Point mutations in a minibinder against a Lactobacillaceae protein

The target was a pyridoxamine 5'-phosphate oxidase N-terminal domain-containing protein from Lactobacillaceae.

Target sequence: MAKLLENNTLNELQTQVFNEAMTYVATVDEQGNPQLAPKGSLKVLDDKHLIFIEYSYGHTYENIKANGKVAASAWGLESKKAFRVEGKATLQKDTDFANEYLAGTGRENDVVTIIEIERIYALN

Starting binder sequence: SEEEELYEIMKAVFEDIKARGDLSDEEIVAINEKMLEELRKEFPGIKRRTMKIILDLAWDEVMDN

Predicted structure:
């Protein structure tokens, strides 16, 4: 079953899993309706943050804009280990960081979503 | 292009998943992982990161993100 880990920073295995696996982001609207979608650009920014580029500006984007509540999960195919992080997402567009991060990607006008990790769960 | 072909293949998979309507989230996640594994063999020139992004885009088109 899911077990809350003692710290909120990613270790090497967790970093590898979130960088390699297909990742899914869960959000919630003001009425409590959940949304789950894969975010293929998601990767580890540092041991306290995940980052992804917003491509579609759909329900996930609107929910993050409204309340910032997110979870992200990944299942490592090779390791057979799965993790979920929970935290708060913030959106950046046209900031110095976003411009630098998106430079050369073809997505220079898009939103960058940064997840600050508050909790890490081992799912198996 | 190979990326456009990959995108259309993934859309077709998602359209089938949506039409069936009886798959759990866990089953859909498993299908996605298997699809990435198999398509990497068929499209060896496309990096895994790029395939994940294409999956995201195809999902958003069909499954309504």
């Amino acid at each position: 079953m899911a077990k809350l880990l003692e710290n909120n920073t990613l270790n090497e295995l967790q970093t590898q899993v979130f960088n390699e696996a297909m990742t899914y982001v869960a959000t919630v609207d003001e009425q409590g309706n959940p949304q789950l979608a894969p975010k293929g650009s998601l990767k580890v920014l540092d041991d306290k943050h995940l980052i992804f580029i917003e491509y579609s500006y759909g329900h996930t984007y609107e929910n993050i804009k409204a309340n910032g509540k997110v979870a992200a999960s990944a299942w490592g195919l090779e390791s057979k280990k799965a993790f979920r992080v929970e935290g708060k997402a913030t959106l950046q567009k046209d900031t110095d960081f976003a411009n630098e991060y998106l430079a050369g990607t073809g997505r220079e006008n898009d939103v960058v979503t940064i997840i600050e990790i508050e909790r890490i769960y081992a799912l198996n | 292009s190979e990326e456009e072909e990959l995108y259309e293949i993934m859309k077709a998979v998602f359209e089938d998943i949506k039409a069936r309507g009886d798959l759990s989230d866990e089953e859909i996640v498993a299908i996605n992982e298997k699809m990435l594994e198999e398509l990497r063999k068929e499209f060896p020139g496309i990096k895994r990161r790029t395939m994940k992004i294409i999956l995201d885009l195809a999902w958003d088109e069909v499954m309504d993100n």

All structures and outcomes came from computational prediction, and none was measured in an experiment.

In round 1, the binder mutation V29G made the modelled interface much worse than that of the starting design. V29, in the binder's second helix, had rested against target Y24, and with glycine there the binder could not be placed reliably. Glycine offers no side chain to an aromatic ring and tends to destabilize helices, so either effect may have contributed. The starting design remained the incumbent.

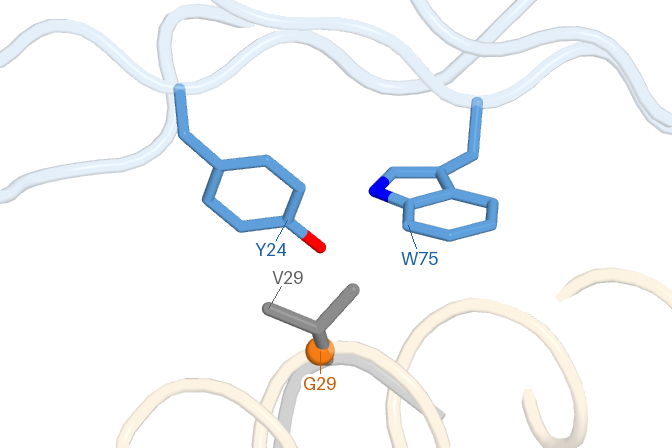
Binder mutation V29G beside target Y24 and W75, with the old side chain gray, the new one orange and target residues blue. These views use one predicted model apiece and draw its polar contacts as dashes; the text follows the consensus of the predictions, so the two can differ.

Round 2 tested W59F, which was predicted to bind far worse. W59, in the binder's third helix, had lain against target P38, whereas the variant had no dependable binding geometry. Aromatic rings pair well with proline, but the smaller ring of phenylalanine apparently could not stand in for the broad indole.

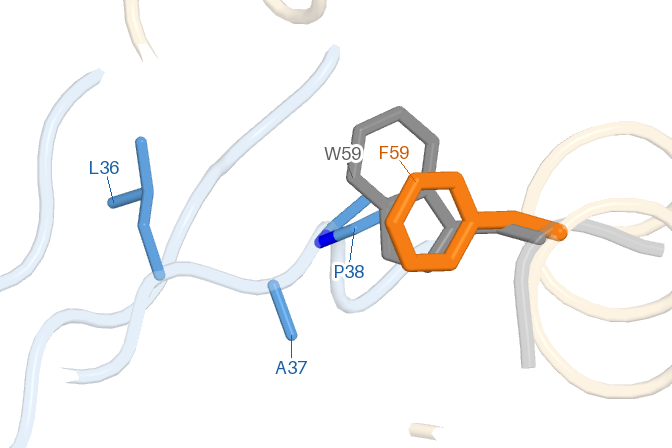
Binder mutation W59F with target L36, A37 and P38.

With D25I in round 3, the modelled interaction was essentially unchanged, and the incumbent stayed. D25, in the binder's second helix, had only grazed target L36, while isoleucine settled against it. Although the two aliphatic side chains were chemically well matched, their contact brought no evident benefit.

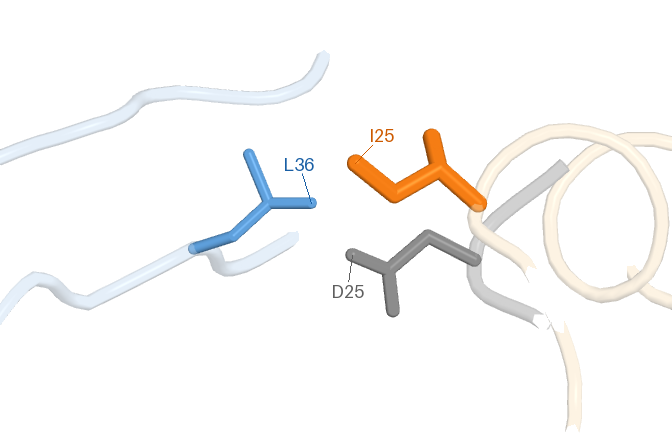
Binder mutation D25I with target L36.

The modelled interface deteriorated with R49L in round 4. R49, in the binder's third helix, had donated a hydrogen bond to the backbone of target S41 while sitting near the positive charge of target K43. Leucine could neither repel that lysine nor form the bond, and the binder's placement became uncertain. The polar contact was probably worth more than the repulsion cost.

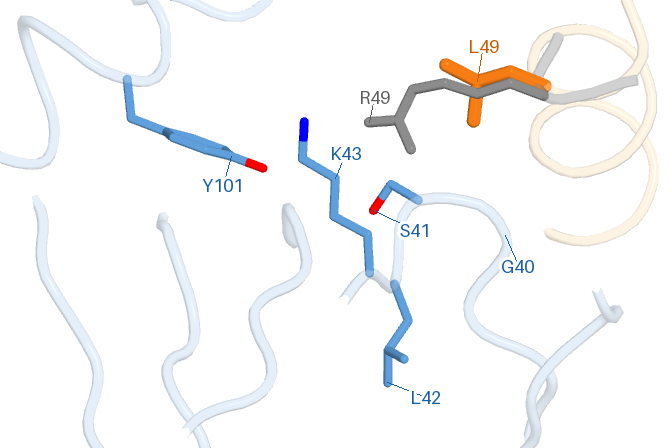
Binder mutation R49L with target G40, S41, L42, K43 and Y101.

In round 5, L55T weakened the modelled interaction. Binder L55 had extended from the third helix onto the nonpolar side chains of target M22 and P38. No convincing complex emerged for threonine, which is shorter, polar and branched close to the backbone, and so presumably covered this patch poorly.

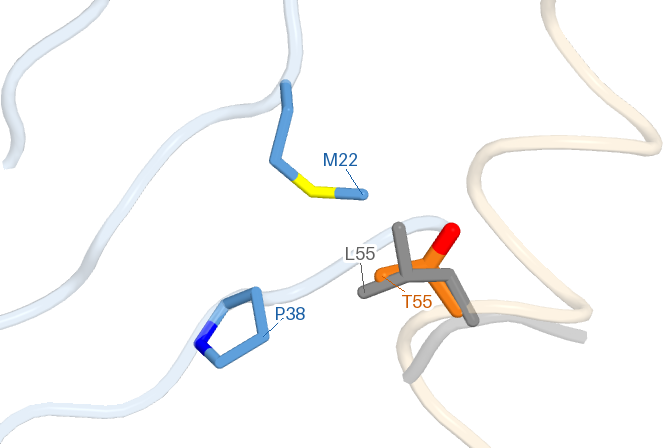
Binder mutation L55T with target M22 and P38.

Round 6 introduced W59L, and predicted binding fell sharply. Without the tryptophan against target P38, the binder again lacked a well-defined position. Together with the phenylalanine result, this suggested that hydrophobicity alone was insufficient and that the site called for a large, flat ring system.

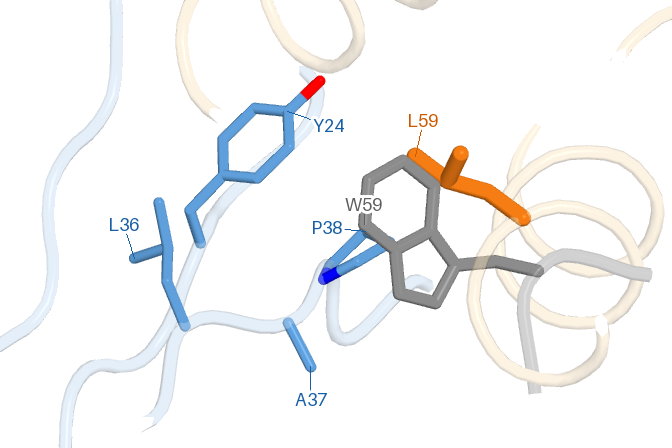
Binder mutation W59L, laid onto the incumbent's pose, with target Y24, L36, A37 and P38.

N32E, in round 7, caused a large deterioration of the modelled interface. N32, in the binder's second helix, had formed a hydrogen bond with target Y24. The variant's arrangement on the target was too uncertain to reveal new contacts, but a longer, negatively charged side chain may have been hard to accommodate beside the tyrosine.

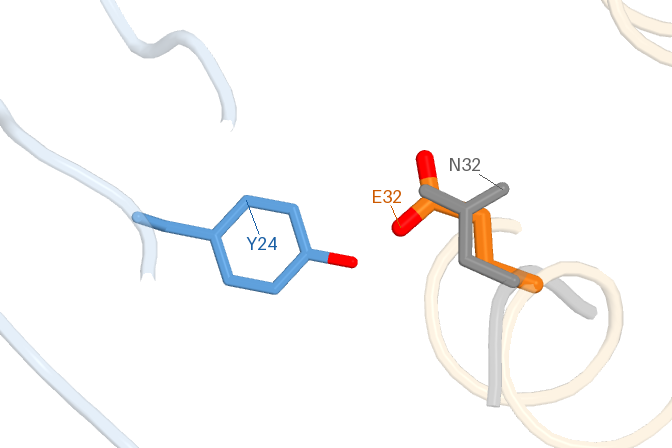
Binder mutation N32E, laid onto the incumbent's pose, with target Y24.

In round 8, D56E was predicted to bind far better. D56, in the binder's third helix, had contacted target K39 and Y55 and hydrogen-bonded to the backbone of target G40. Glutamate kept these interactions, added packing against target P38 and formed a salt bridge with K39. Its extra methylene group probably gave the carboxylate the reach to pair with the lysine while still holding the backbone. Elsewhere, binder R49 and I53 gained packing against target S41 and G40, respectively, and binder N65 gained a hydrogen bond to target Q35. The D56E design became the incumbent.

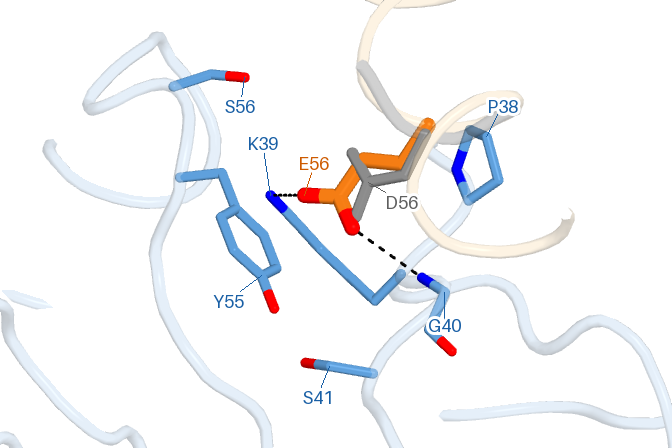
Binder mutation D56E with target P38, K39, G40, S41, Y55 and S56.

Round 9 added K52F, which left predicted binding about level and was not retained. K52, in the binder's third helix, had hydrogen-bonded to the target backbone at N19 and A21 and lain along target M22 and G40. Phenylalanine gave up those bonds but extended the packing to A21. Binder R49 moved its backbone bonding from target S41 to N19, G40 and L42, and away from the charge of target K43, while binder E33 lost a bond to the backbone of target M22. These gains and losses may have roughly cancelled.

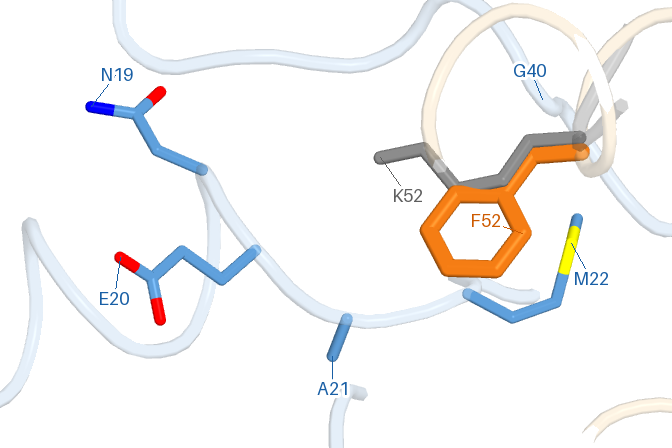
Binder mutation K52F with target N19, E20, A21, M22 and G40.

The modelled interaction got weaker with E26L in round 10. Neither residue at this position in the binder's second helix touched the target consistently, so direct contacts did not explain the result. The losses lay elsewhere: binder E33 and N65 no longer bonded to the backbone of target M22 and T60, respectively, and binder I53 came away from target G40.

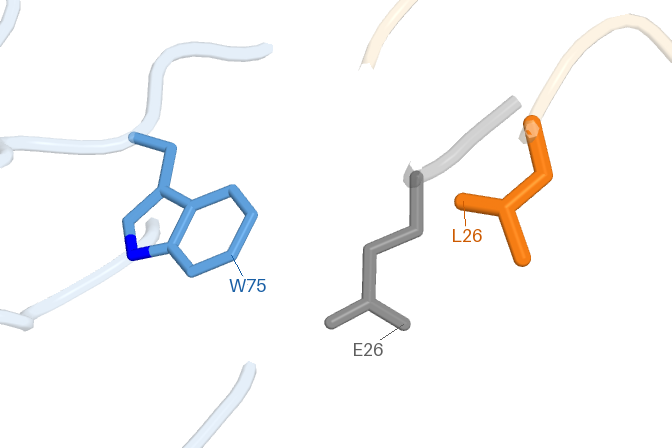
Binder mutation E26L with target W75.

Round 11 tested D64T, and the variant was predicted to bind worse. D64, in the binder's C-terminal loop, had only brushed target Q35 and H59, and threonine made no persistent contact. The adjacent binder N65 lost its hydrogen bonds to target Q35 and the backbone of target T60, and binder I53 lost its packing against target G40. The effect was plausibly indirect, through a change in how the tail lay.

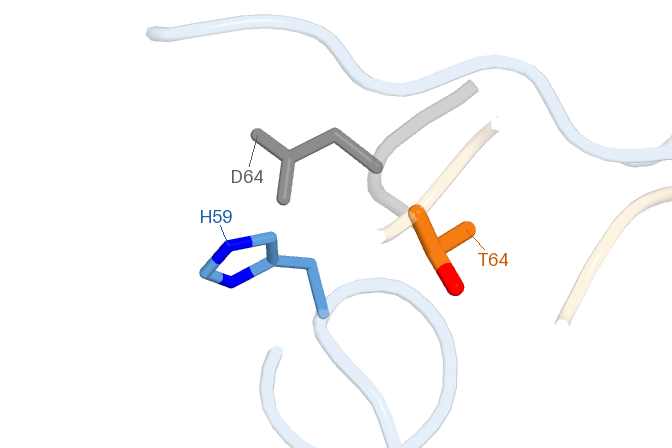
Binder mutation D64T with target H59.

With N32A in round 12, the modelled interface improved. Alanine gave up the hydrogen bond to target Y24 and made only marginal contact with it. However, binder E33 now bonded to that tyrosine and lay against it, and binder W59 also reached the ring. Binder E33 and R48 lost their bonds to the backbone of target M22 and E20, respectively, and binder R49 was no longer close to target K43. Given the earlier result with glutamate, a small residue at position 32 seemed to leave room for other side chains to close around Y24. N32A/D56E became the incumbent.

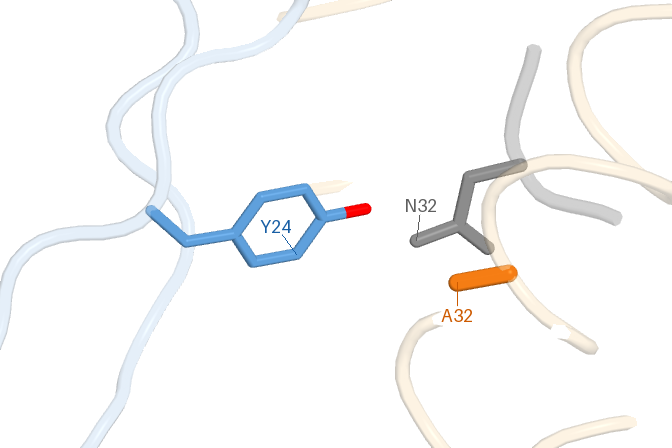
Binder mutation N32A with target Y24.

In round 13, L55F lowered predicted binding. Phenylalanine contacted target M22 and P38 as leucine had, but packing was lost between binder D25 and target L36 and between binder I53 and target G40. The bulkier ring may have shifted the helices on the target. Since threonine had also fared worse, the patch appeared to suit a medium-sized aliphatic side chain.

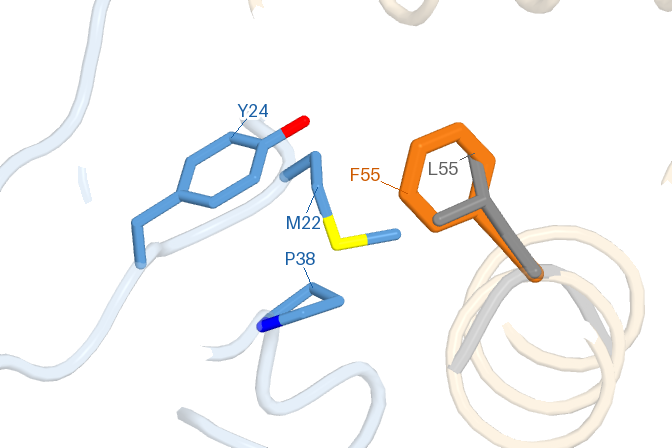
Binder mutation L55F with target M22, Y24 and P38.

Round 14 introduced E56W, and the modelled interaction became much weaker. Binder E56 had supplied the salt bridge to target K39, the bond to the backbone of target G40 and packing against target P38 and Y55. With tryptophan, no trustworthy docked arrangement was found. A large neutral ring cannot reproduce the polar contacts of a carboxylate, and it may also have crowded the target loop.

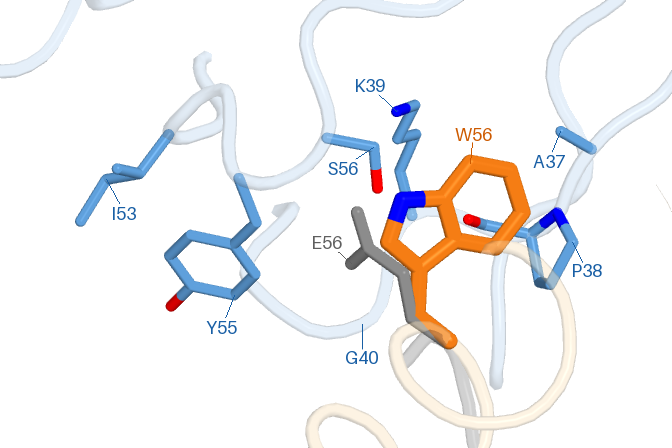
Binder mutation E56W, laid onto the incumbent's pose, with target A37, P38, K39, G40, I53, Y55 and S56.

D64E, in round 15, made no appreciable difference to the modelled interface and was not carried forward. In the incumbent, the backbone of binder D64 had hydrogen-bonded to target Q35, whereas glutamate merely skimmed target H59. That bond therefore seemed dispensable. The contrast with threonine hinted that the tail preferred a negative charge, or a side chain without branching near the backbone.

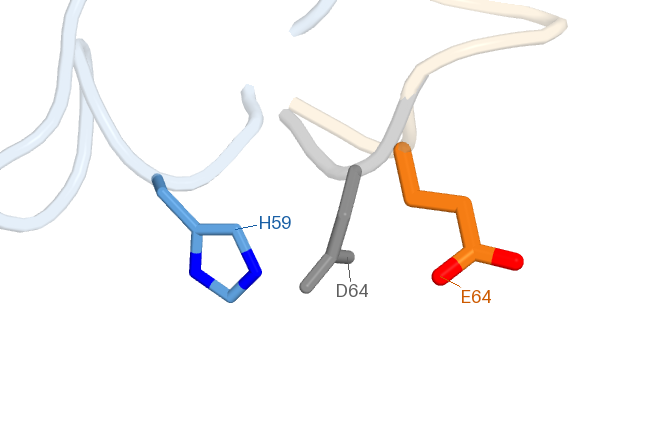
Binder mutation D64E with target H59.

In round 16, K52I was predicted to bind far worse. Isoleucine still lay against target M22 and G40 but lost the lysine's hydrogen bonds to the backbone of target N19, E20 and A21. Binder E33 shifted its packing from target Y24 to M22, and binder D25 left target L36. Binder R49 exchanged its backbone bond at target S41 for one at N19, and binder R48 regained its bond to the backbone of target E20. Because phenylalanine had been tolerated on the previous incumbent, the missing lysine bonds were unlikely to be the whole cause. The short, branched isoleucine may have lacked the reach to engage A21 by either bonding or packing.

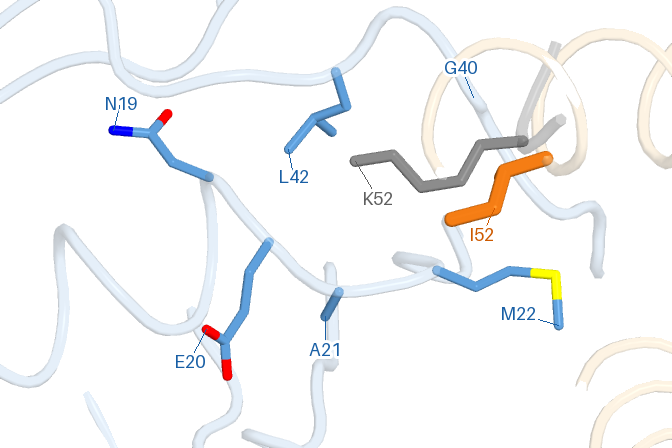
Binder mutation K52I with target N19, E20, A21, M22, G40 and L42.

The best design overall was N32A/D56E. It was predicted to bind far better than the starting design, and its interface was modelled with confidence.

Final binder sequence: SEEEELYEIMKAVFEDIKARGDLSDEEIVAIAEKMLEELRKEFPGIKRRTMKIILELAWDEVMDN

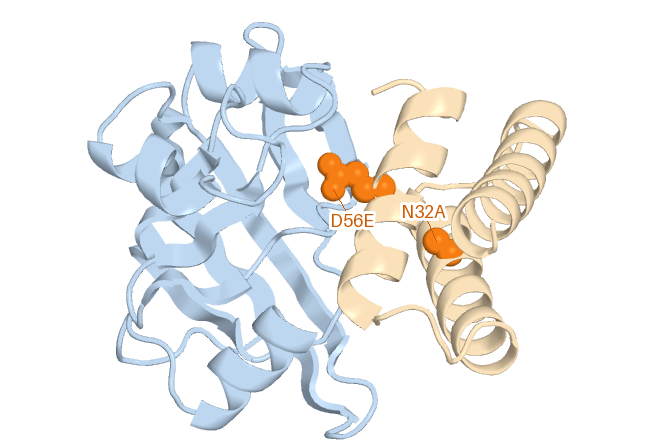
The whole final complex, with the target pale blue, the binder pale orange and the side chains changed by N32A/D56E as orange spheres.

Taken together, the predictions favored a binder whose third helix fitted closely against target P38 to S41. The preferred binder residues were glutamate at 56, long enough to bridge to target K39 while bonding to the G40 backbone, tryptophan at 59 over target Y24, A37 and P38, and leucine at 55 against target M22 and P38. Long hydrogen-bond donors at binder 49 and 52 suited the exposed target backbone, although phenylalanine was tolerated at 52. In the second helix, valine at 29 and a small residue at 32 were favored beside target Y24, with binder E33 supplying the hydrogen bond. Binder I53 and L57 covered target Y55, and binder D60 and N65 made polar contacts, but these positions and E33 were not varied.

The predictions disfavored shrinking binder residues 29 or 59, placing a branched aliphatic residue at 49 or 52, adding aromatic bulk at 55 or 56, and introducing glutamate at 32 or threonine at 55. They also favored keeping binder positions 26 and 64 acidic, even though those side chains had little direct contact with the target.